# Covering an Exposed Phenylalanine: A Binder Design Worked Through on Ribosomal Protein uS2

The most distinctive residue of this site is F28 of the target, a large, greasy aromatic side chain on a β-strand, open to a partner. The target is the small ribosomal subunit protein uS2 from a member of the Parcubacteria group, a protein that forms part of the small subunit of the ribosome. Around F28 lie the strand residues G29, L30, K31, I36 and I37. To one side is a helix carrying L39, E40, A43 and E44, and to the other are I2, K3 and H6, near the start of the chain. The site therefore offers a hydrophobic centre with charge at its edges: acidic at E40 and E44, basic at K3 and K31.

Target sequence: MIKEMHQAGVHVGRQKSSTDPKMKPFIFGLKSNLQIIDLEKSAEKLSVALDLLRKIAQGGGKIIFVGTKPAARKTVEEAAKRCGQPYVTLRWLGGTLTNFSTISKRINYLKDLERKKETGELKKYTKKEQLTLERKLAELTEQLGGLKNLDKLPDAVFVADVKENEIVVKEAKIKKIPVVGLINTNANPTTIEYPIPANTNAASSIKYLVNKIAEAILSSAAAAEEPEATAAGKKA

The binder is a minibinder, a small helical protein. Its second and third helices face the target.

Starting binder sequence: DEEEIARTVDKAAKKYQRYLANLPEPDEDSDDAETRRKFREFLRRIQRALGKGDPKRTPTLLEAFEYHMKIFEAGQ

The two are predicted to dock like this:
């Protein structure tokens, strides 16, 4: 784990002048005006976060993957899809957690429009109405497409850059939803319950950590399904 | 095993001491002096993990120490 974190550049923080005082316990030292994150502390915090996420996945819970900065978008979307979890990679709509009843209705409308398009039911409308509905479908897909498999509040949120997504952290705190987050040397780790001190700028660092998280979720979900599939075959 | 881990820790500490012996003494308030304090504190973290019977954490701490040495050119 430490070798892979080093190779990915997980330890490379930001310049000394940008250091949040609350990050000091996670910083090993300074080299070339860059804060060097303590690799053992990053590994320990990752392991603690993975334990939480494994338990949630084993219980069939949902974890929203959030990664909105350009370096994170593709990696976060691909990882979330791979482990069957919801995601937000373009823009977090305010109220996604704190006004979930409204967001849930819009998600259901998106799913209904998709079903109608797939079954040919949209063709019962006039051509003008069909174009309007398809335009609405495209708009909702862009906004909420990553949240389609979310039918209730998530059991946790993963944030690929806490500083970039402070609104997500704030909403999760209001709803008492645990946050797992990658946090660089310029942000306060005490704002979330599961901080992972890490380089949030390098794509290799983000990719390594996001993939570790997705692998843990995927392997835990597969283990739970294996026992359930066997039990389902025996009829409870 | 724990004895092999302890021998590896001792080798890491001796490697670090040889590295320090080849460097001039830093100013007390310099970044170099702070870095040396951090390495000494890290070695104490490893020794505590081994001595308190937390041997599962000791291999991770030792690996992190070696890579911190590489980053700061102390082991390269």
């Amino acid at each position: 784990m430490i070798k892979e974190m080093h190779q990915a550049g997980v330890h490379v923080g930001r310049q000394k002048s940008s250091t949040d005082p609350k990050m000091k316990p996670f910083i090993f030292g300074l080299k070339s005006n860059l804060q060097i994150i303590d690799l053992e502390k990053s590994a320990e915090k990752l392991s603690v976060a993975l334990d939480l996420l494994r338990k949630i996945a084993q219980g069939g819970g949902k974890i929203i993957f959030v990664g909105t900065k350009p370096a994170a978008r593709k990696t976060v979307e691909e990882a979330a899809k791979r482990c069957g979890q919801p995601y937000v990679t373009l823009r977090w709509l305010g109220g996604t957690l704190t006004n979930f009843s409204t967001i849930s209705k819009r998600i259901n409308y998106l799913k209904d429009l998709e079903r109608k398009k797939e079954t040919g039911e949209l063709k019962k409308y006039t051509k003008k109405e069909q174009l309007t509905l398809e335009r609405k479908l495209a708009e909702l897909t862009e906004q909420l497409g990553g949240l389609k498999n979310l039918d209730k509040l998530p059991d946790a949120v993963f944030v690929a850059d806490v500083k970039e997504n402070e609104i997500v952290v704030k909403e999760a705190k209001i709803k008492k939803i645990p946050v797992v987050g990658l946090i660089n040397t310029n942000a306060n780790p005490t704002t979330i319950e599961y901080p992972i001190p890490a380089n949030t700028n390098a794509a290799s660092s983000i990719k390594y950590l996001v993939n570790k998280i997705a692998e843990a979720i995927l392997s835990s979900a597969a283990a739970a399904e294996e026992p359930e599939a066997t039990a389902a075959g025996k009829k409870a | 095993d724990e004895e092999e881990i302890a021998r590896t820790v001792d080798k890491a500490a001796k490697k670090y001491q040889r590295y320090l012996a080849n460097l001039p003494e830093p100013d007390e308030d310099s970044d170099d002096a702070e870095t040396r304090r951090k390495f000494r504190e890290f070695l104490r973290r490893i020794q505590r993990a081994l001595g308190k019977g937390d041997p599962k954490r000791t291999p991770t701490l030792l690996e992190a120490f070696e890579y911190h040495m590489k980053i700061f050119e102390a082991g390269q």

In the starting model, K38, F39 and F42 on helix 2 cover F28 of the target. On helix 3, Y67 and I71 reach toward H6, H68 sits over F28 and L39, and F72 lies along the strand. R45 and R57 pair with the acidic E40. Structures and verdicts alike were computed, not measured, so whether any of these designs really binds is unknown.

Each design below changed the running best, which at first was the starting binder. The old contacts come before the verdict, leaving room for a guess.

## 1. K to E at position 38

K38 sits on helix 2 of the binder, where its side chain lay against F28 of the target. The swap replaced a long, positively charged side chain with a shorter, negatively charged one.

With K to E at position 38, the predicted association of this binder with the target seemed to deteriorate, and by a wide margin. The running best stayed as it was. The model could not settle on a reliable placement for E38. A likely reason is that glutamate has less hydrocarbon than lysine to lay against a phenylalanine, and brings the opposite charge.

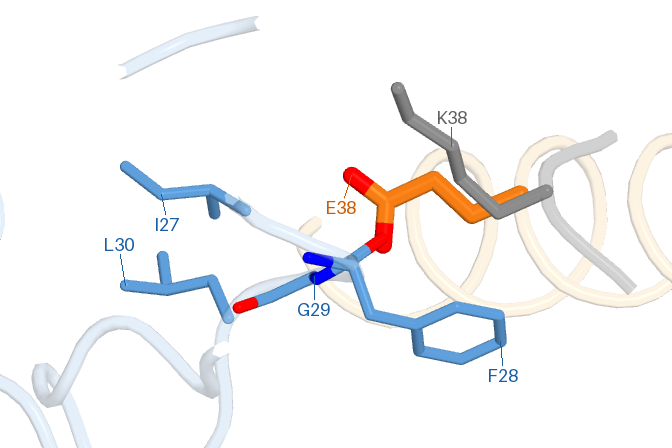
K to E at position 38, laid onto the earlier design's pose, with the old side chain in gray, the new one in orange and target residues I27, F28, G29 and L30 in blue. Here and below, any dashes link polar atoms that lie close in one sampled model; the discussion ignores those that don't recur across predictions.

## 2. F to A at position 39

F39, the next residue along helix 2, also rested against F28 of the target, one aromatic ring against another. The swap cut that ring back to a single methyl group.

Against the running best, F to A at position 39 was predicted to leave a poorer binder, so the swap was not kept. A39 made only slight contact with F28. Elsewhere, Y67 lost its contact with I2 and I71 its contact with H6, while I71 gained K31 and H68 gained a hydrogen bond to the backbone of I37. The likely reason is lost hydrophobic surface over F28, which those gains did not offset.

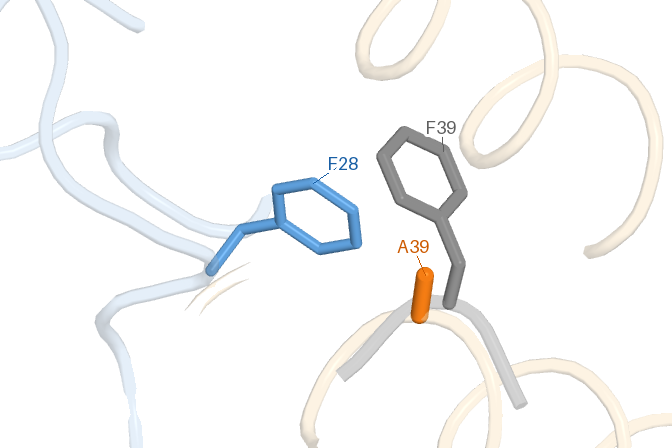
F to A at position 39, beside target residue F28.

## 3. R to N at position 57 and H to V at position 68

Both positions are on helix 3. R57 formed a salt bridge with E40 of the target. H68 lay against F28, D38 and L39, and its side chain hydrogen-bonded to the backbone of L39. The swaps put a short, uncharged side chain at 57 and a purely hydrocarbon one at 68.

It was the pair R to N at position 57 and H to V at position 68 that was being evaluated, and the result was predicted to be a far looser binder of the target than the running best, which was retained. Neither new residue had a dependable modelled position. Asparagine cannot form arginine's salt bridge, and valine's side chain cannot hydrogen-bond, so either loss may have contributed. The pair does not show which mattered more.

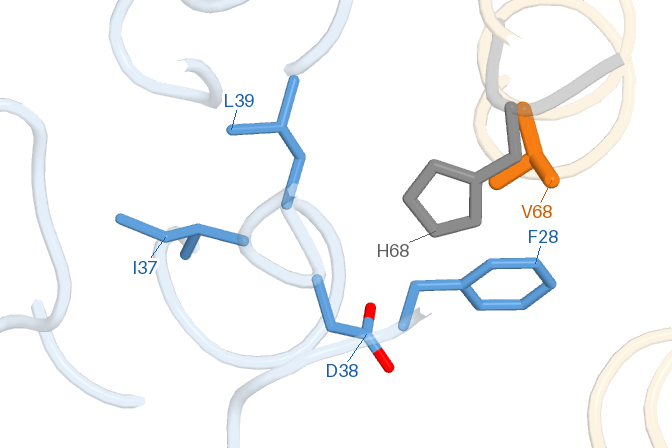
H to V at position 68, with target residues F28, I37, D38 and L39.

## 4. L to Y at position 61

L61, on helix 3, lay against E40 of the target. The swap introduced a longer, aromatic side chain ending in a hydroxyl group.

For the L to Y variant at position 61, the interface with the target was predicted to bind much worse, and the running best did not change. The model gave no trustworthy position for Y61. Tyrosine is considerably bulkier than leucine, and the space beside E40 may not accommodate it.

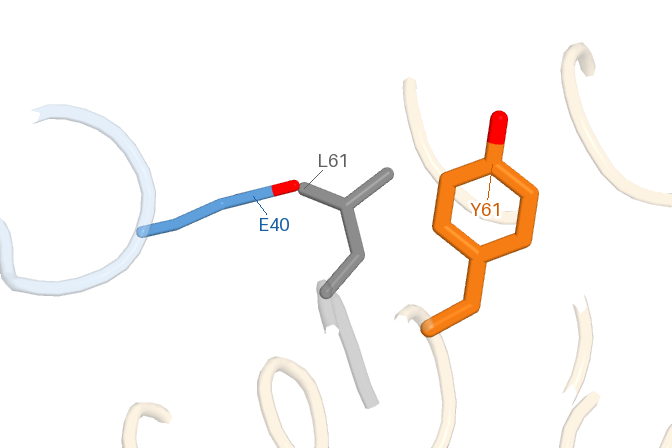
L to Y at position 61, with target residue E40.

## 5. K to E at position 38 and F to P at position 42

This design returned to K38, which rested on F28, and paired it with F42, one helical turn further along helix 2. F42 touched both F28 and E40 of the target. Its replacement, proline, is a residue that tends to disrupt helices.

With K to E at position 38 and F to P at position 42, the association of this binder with the target was predicted to deteriorate sharply. Neither swap was carried forward, and neither new side chain could be placed reliably. K to E had already done badly alone, so the harm added by proline cannot be separated out, though a break in helix 2 would be a plausible contribution.

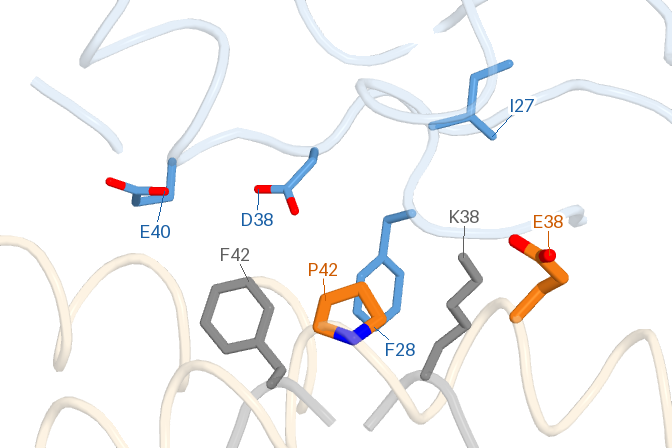
K to E at position 38 and F to P at position 42, laid onto the earlier design's pose, with target residues I27, F28, D38 and E40.

## 6. L to R at position 61 and F to V at position 72

L61 again lay against E40. F72, near the end of helix 3, ran along the target strand, touching F28, G29, L30, K31 and I36. The swaps placed a positive charge near the acidic E40 and trimmed the aromatic ring at 72 to a small branched side chain.

Against the running best, L to R at position 61 and F to V at position 72 were predicted to leave a much poorer binder, and the pair was set aside. Neither new residue was placed dependably. Valine covers far less surface than phenylalanine, which may be part of the reason. The blame cannot be divided between the swaps, but any attraction between R61 and E40 was evidently not enough to rescue the design.

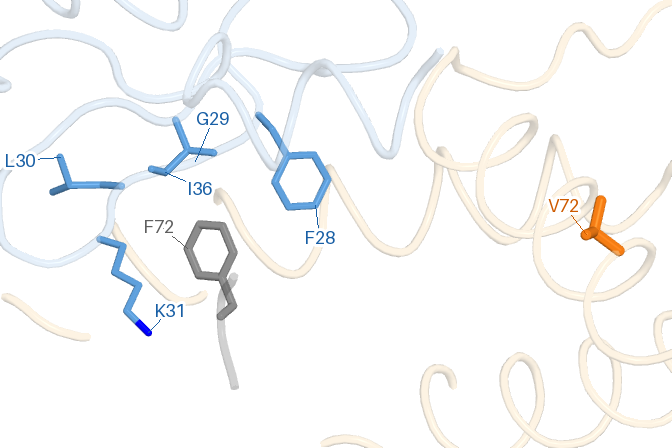
F to V at position 72, laid onto the earlier design's pose, with target residues F28, G29, L30, K31 and I36.

## 7. R to M at position 36 and T to F at position 60

R36, on helix 2, had no lasting contact with the target. T60, on helix 3, touched I2. The swaps replaced a charged side chain with a hydrophobic one at 36, and a small polar one with a large aromatic at 60.

It was the pair R to M at position 36 and T to F at position 60 that was being evaluated, and the result was predicted to be a tighter binder of the target than the running best. Both swaps were carried forward. F60 kept I2 and added E40, A43 and E44, while M36 still had no lasting contact. K38 gained a hydrogen bond to the backbone of I27, and R57 a salt bridge with E44. In exchange, R45 lost its salt bridge with D38, and E63 its hydrogen bond to the backbone of K3. The broader hydrophobic surface of F60 is a likely contributor, but the two swaps were never tested apart.

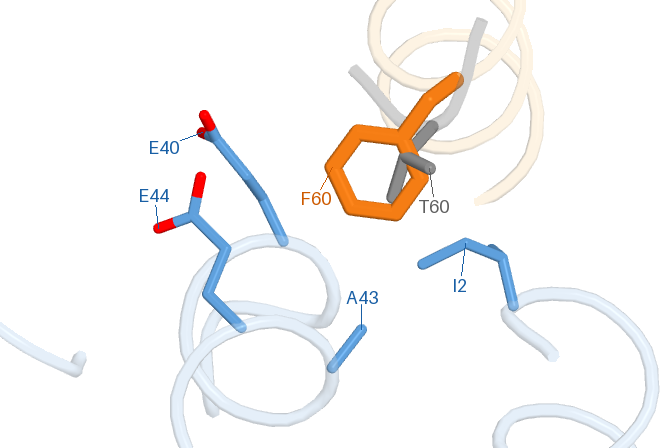
T to F at position 60, with target residues I2, E40, A43 and E44.

## 8. F to L at position 42

F42 still lay against F28 and E40 of the target. The swap kept the side chain hydrophobic but made it smaller and removed the ring.

For the F to L variant at position 42, the interface with the target was predicted to bind better, and L42 joined the running best. Yet L42 made only light contact with F28 and E40. A64 also lost its contact with I2, and E73 a salt bridge with K31. The listed contacts do not explain this gain.

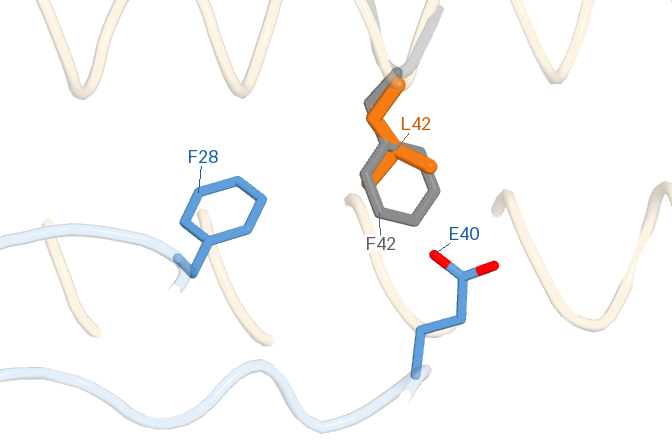
F to L at position 42, with target residues F28 and E40.

## 9. R to F at position 45

R45, on helix 2, formed a salt bridge with E40 of the target, although it also sat near K41, which carries the same charge. The swap exchanged the charged side chain for an aromatic one.

With R to F at position 45, the association of this binder with the target was predicted to deteriorate, and R45 was kept. F45 had no lasting contact with the target. Phenylalanine has no charge to pair with E40, which probably accounts for at least part of the loss.

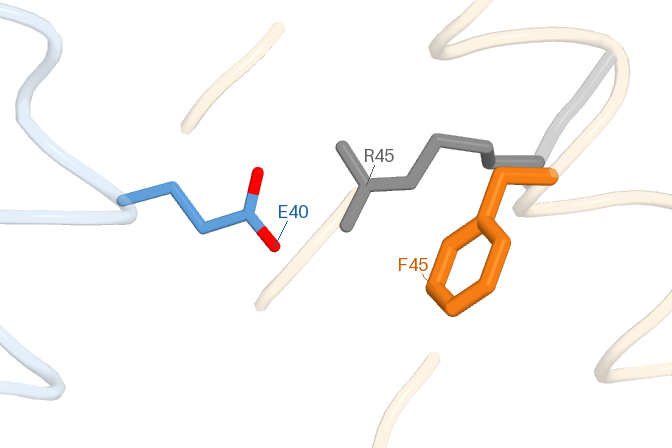
R to F at position 45, with target residue E40.

## 10. F to W at position 72 and A to V at position 74

F72 still ran along the strand from F28 to K31 and touched I36. A74, in the loop after helix 3, only grazed K31. Both swaps enlarged a hydrophobic side chain.

Against the running best, F to W at position 72 and A to V at position 74 were predicted to leave a poorer binder, so neither was adopted. W72 kept only a slight contact with L30, and V74 grazed K31 much as A74 had. Tryptophan may be too large for the place F72 occupied, though the verdict belongs to the pair.

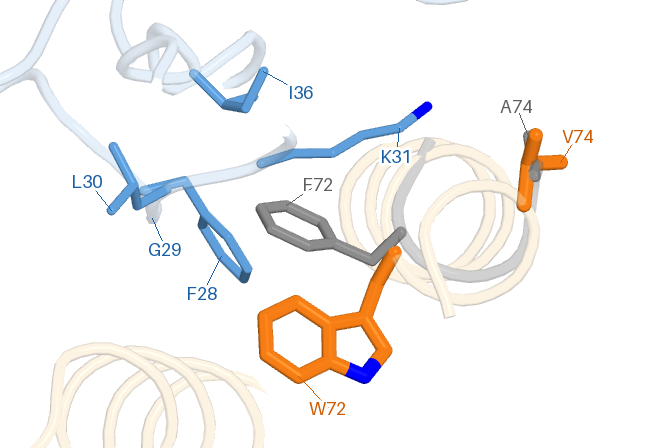
F to W at position 72 and A to V at position 74, with target residues F28, G29, L30, K31 and I36.

## 11. P to E at position 26

P26 lies in a binder loop and had no lasting contact with the target. The swap replaced a rigid residue with a flexible, negatively charged one.

It was P to E at position 26 that was being evaluated, and the result was predicted to be a looser binder of the target than the running best, which kept its proline. E26 did not touch the target either. The only change noted was that R45 no longer sat close to K41, which should not hurt. The contacts leave this result unexplained.

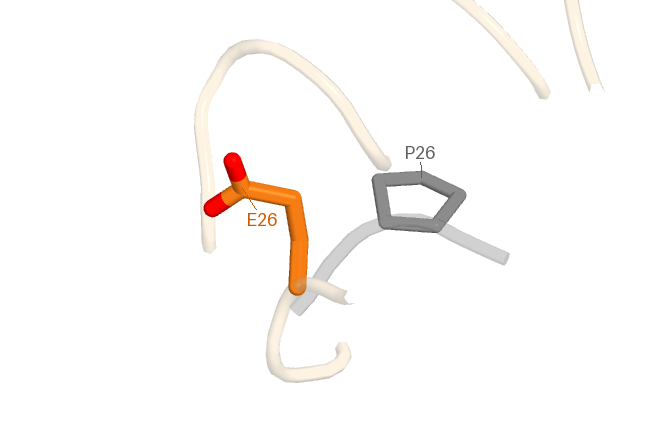
P to E at position 26, with no target residue close enough to be drawn.

## 12. I to Y at position 71

I71, on helix 3, was in contact with H6, H11 and I36 of the target. The swap brought in a larger aromatic side chain with a hydroxyl group.

For the I to Y variant at position 71, the interface with the target was predicted to bind far worse, and I71 was retained. Y71 still met H11 and I36 and gained K31, but lost H6. T35 gained contact with G29, and R45 moved away from K41. Tyrosine's extra bulk may simply fit poorly here.

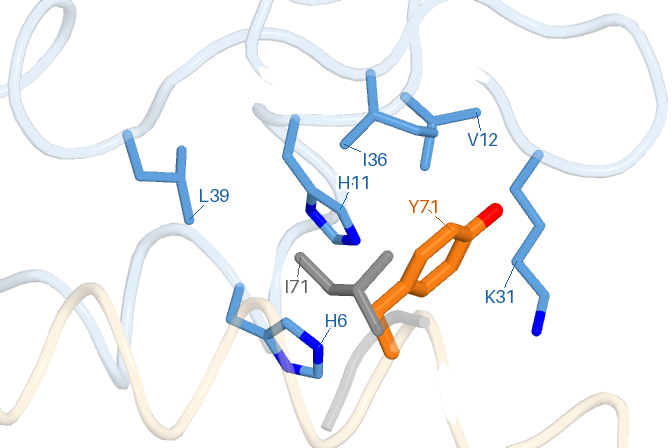
I to Y at position 71, with target residues H6, H11, V12, K31, I36 and L39.

## 13. I to L at position 71

The same I71, with the same contacts to H6, H11 and I36, was exchanged for leucine. The two side chains have the same atoms and are both hydrophobic. Only the branch point differs.

With I to L at position 71, the association of this binder with the target was predicted to deteriorate greatly, and isoleucine stayed. L71 had no dependable modelled position. Since size and polarity barely change, the shape of the side chain is the likeliest cause.

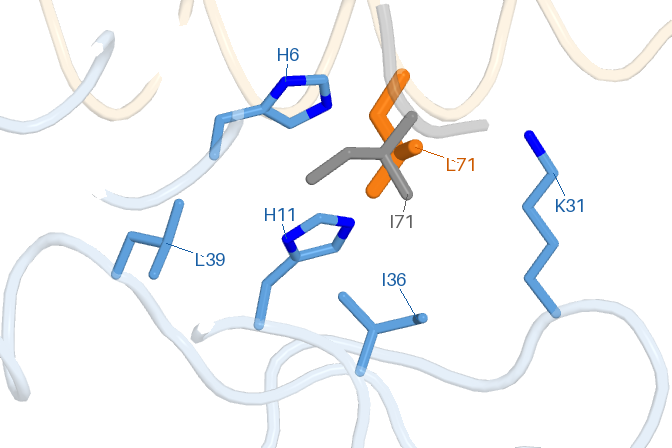
I to L at position 71, with target residues H6, H11, K31, I36 and L39.

## 14. H to N at position 68

H68 lay against F28, D38 and L39, with its side chain hydrogen-bonded to the backbone of L39. The swap kept a polar side chain but made it shorter and removed the ring.

Against the running best, H to N at position 68 was predicted to leave a much poorer binder, and H68 was kept. N68 still touched F28 but lost D38, L39 and the hydrogen bond. Asparagine is probably too small to replace everything histidine did.

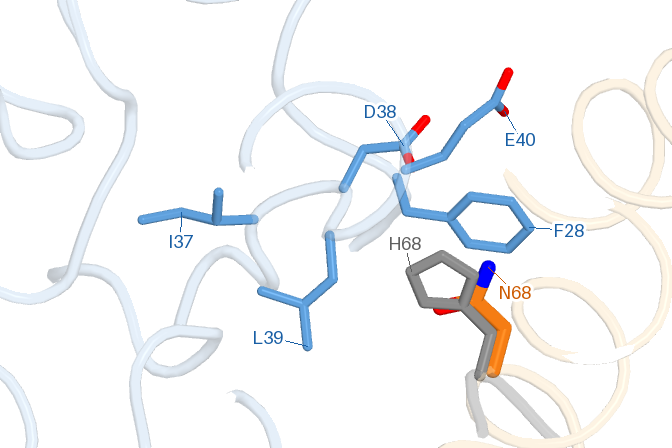
H to N at position 68, with target residues F28, I37, D38, L39 and E40.

## 15. T to W at position 35

T35, on helix 2, touched F28 of the target. The swap replaced this small polar side chain with the largest aromatic one.

It was T to W at position 35 that was being evaluated, and the result was predicted to be a tighter binder of the target than the running best, so W35 was carried forward. W35 covered F28, G29, L30 and I36, and its side chain hydrogen-bonded to the backbone of L30. In exchange, D31 lost its salt bridge with K16, and F72 its contact with F28. R45 also moved away from K41. The gain probably reflects the broad aromatic surface now laid over the strand.

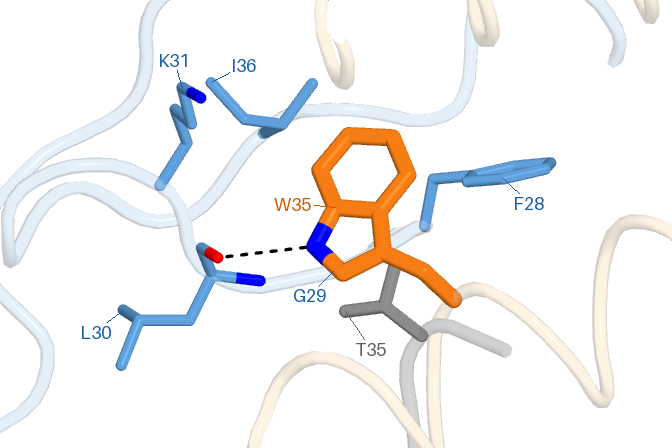
T to W at position 35, with target residues F28, G29, L30, K31 and I36.

## The overall best

The last design was the overall best, predicted to be far better than the starting binder. It carries T to W at position 35, R to M at 36, F to L at 42 and T to F at 60.

Final binder sequence: DEEEIARTVDKAAKKYQRYLANLPEPDEDSDDAEWMRKFRELLRRIQRALGKGDPKRTPFLLEAFEYHMKIFEAGQ

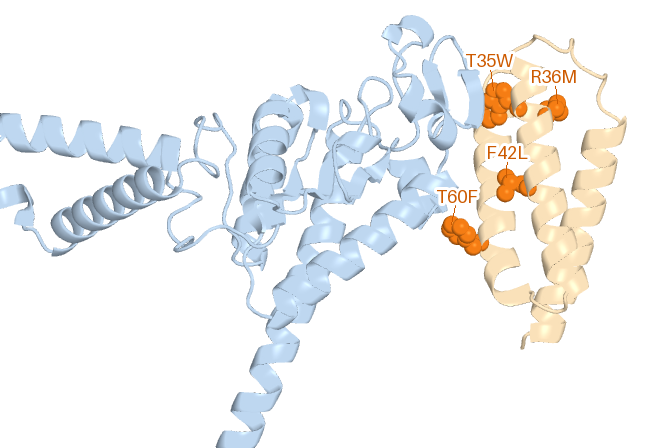
The whole final complex, with the target in pale blue, the binder in pale orange and the side chains that differ from the start as orange spheres.

## What this target wants from a binder

The predictions favor a hydrophobic, largely aromatic cover over F28 and its strand. W35 and F39 suit that role, and K38 adds a long side chain that glutamate did not replace. Position 42 favors leucine over phenylalanine, for reasons the contacts do not show.

On helix 3, they favor H68, which combines a ring with a hydrogen bond to the backbone of L39, and I71, whose shape neither tyrosine nor leucine reproduced. F72 also looks worth keeping, though both of its replacements were tested alongside other swaps. F60 appears to suit the surface formed by I2, E40 and A43, with the caution that it arrived together with M36.

At the acidic edge, an arginine at position 45 is favored to pair with E40. R57 probably helps in the same way, but it was changed only together with H68. Position 61, also beside E40, favors leucine: tyrosine failed there alone, and arginine failed in company.

What to avoid, on these predictions, is a negative charge at position 38, a trimmed side chain at 39 or 68, and added bulk at 61 or 71. P26 is best left alone too, a reminder that a residue can matter to the prediction without touching the target.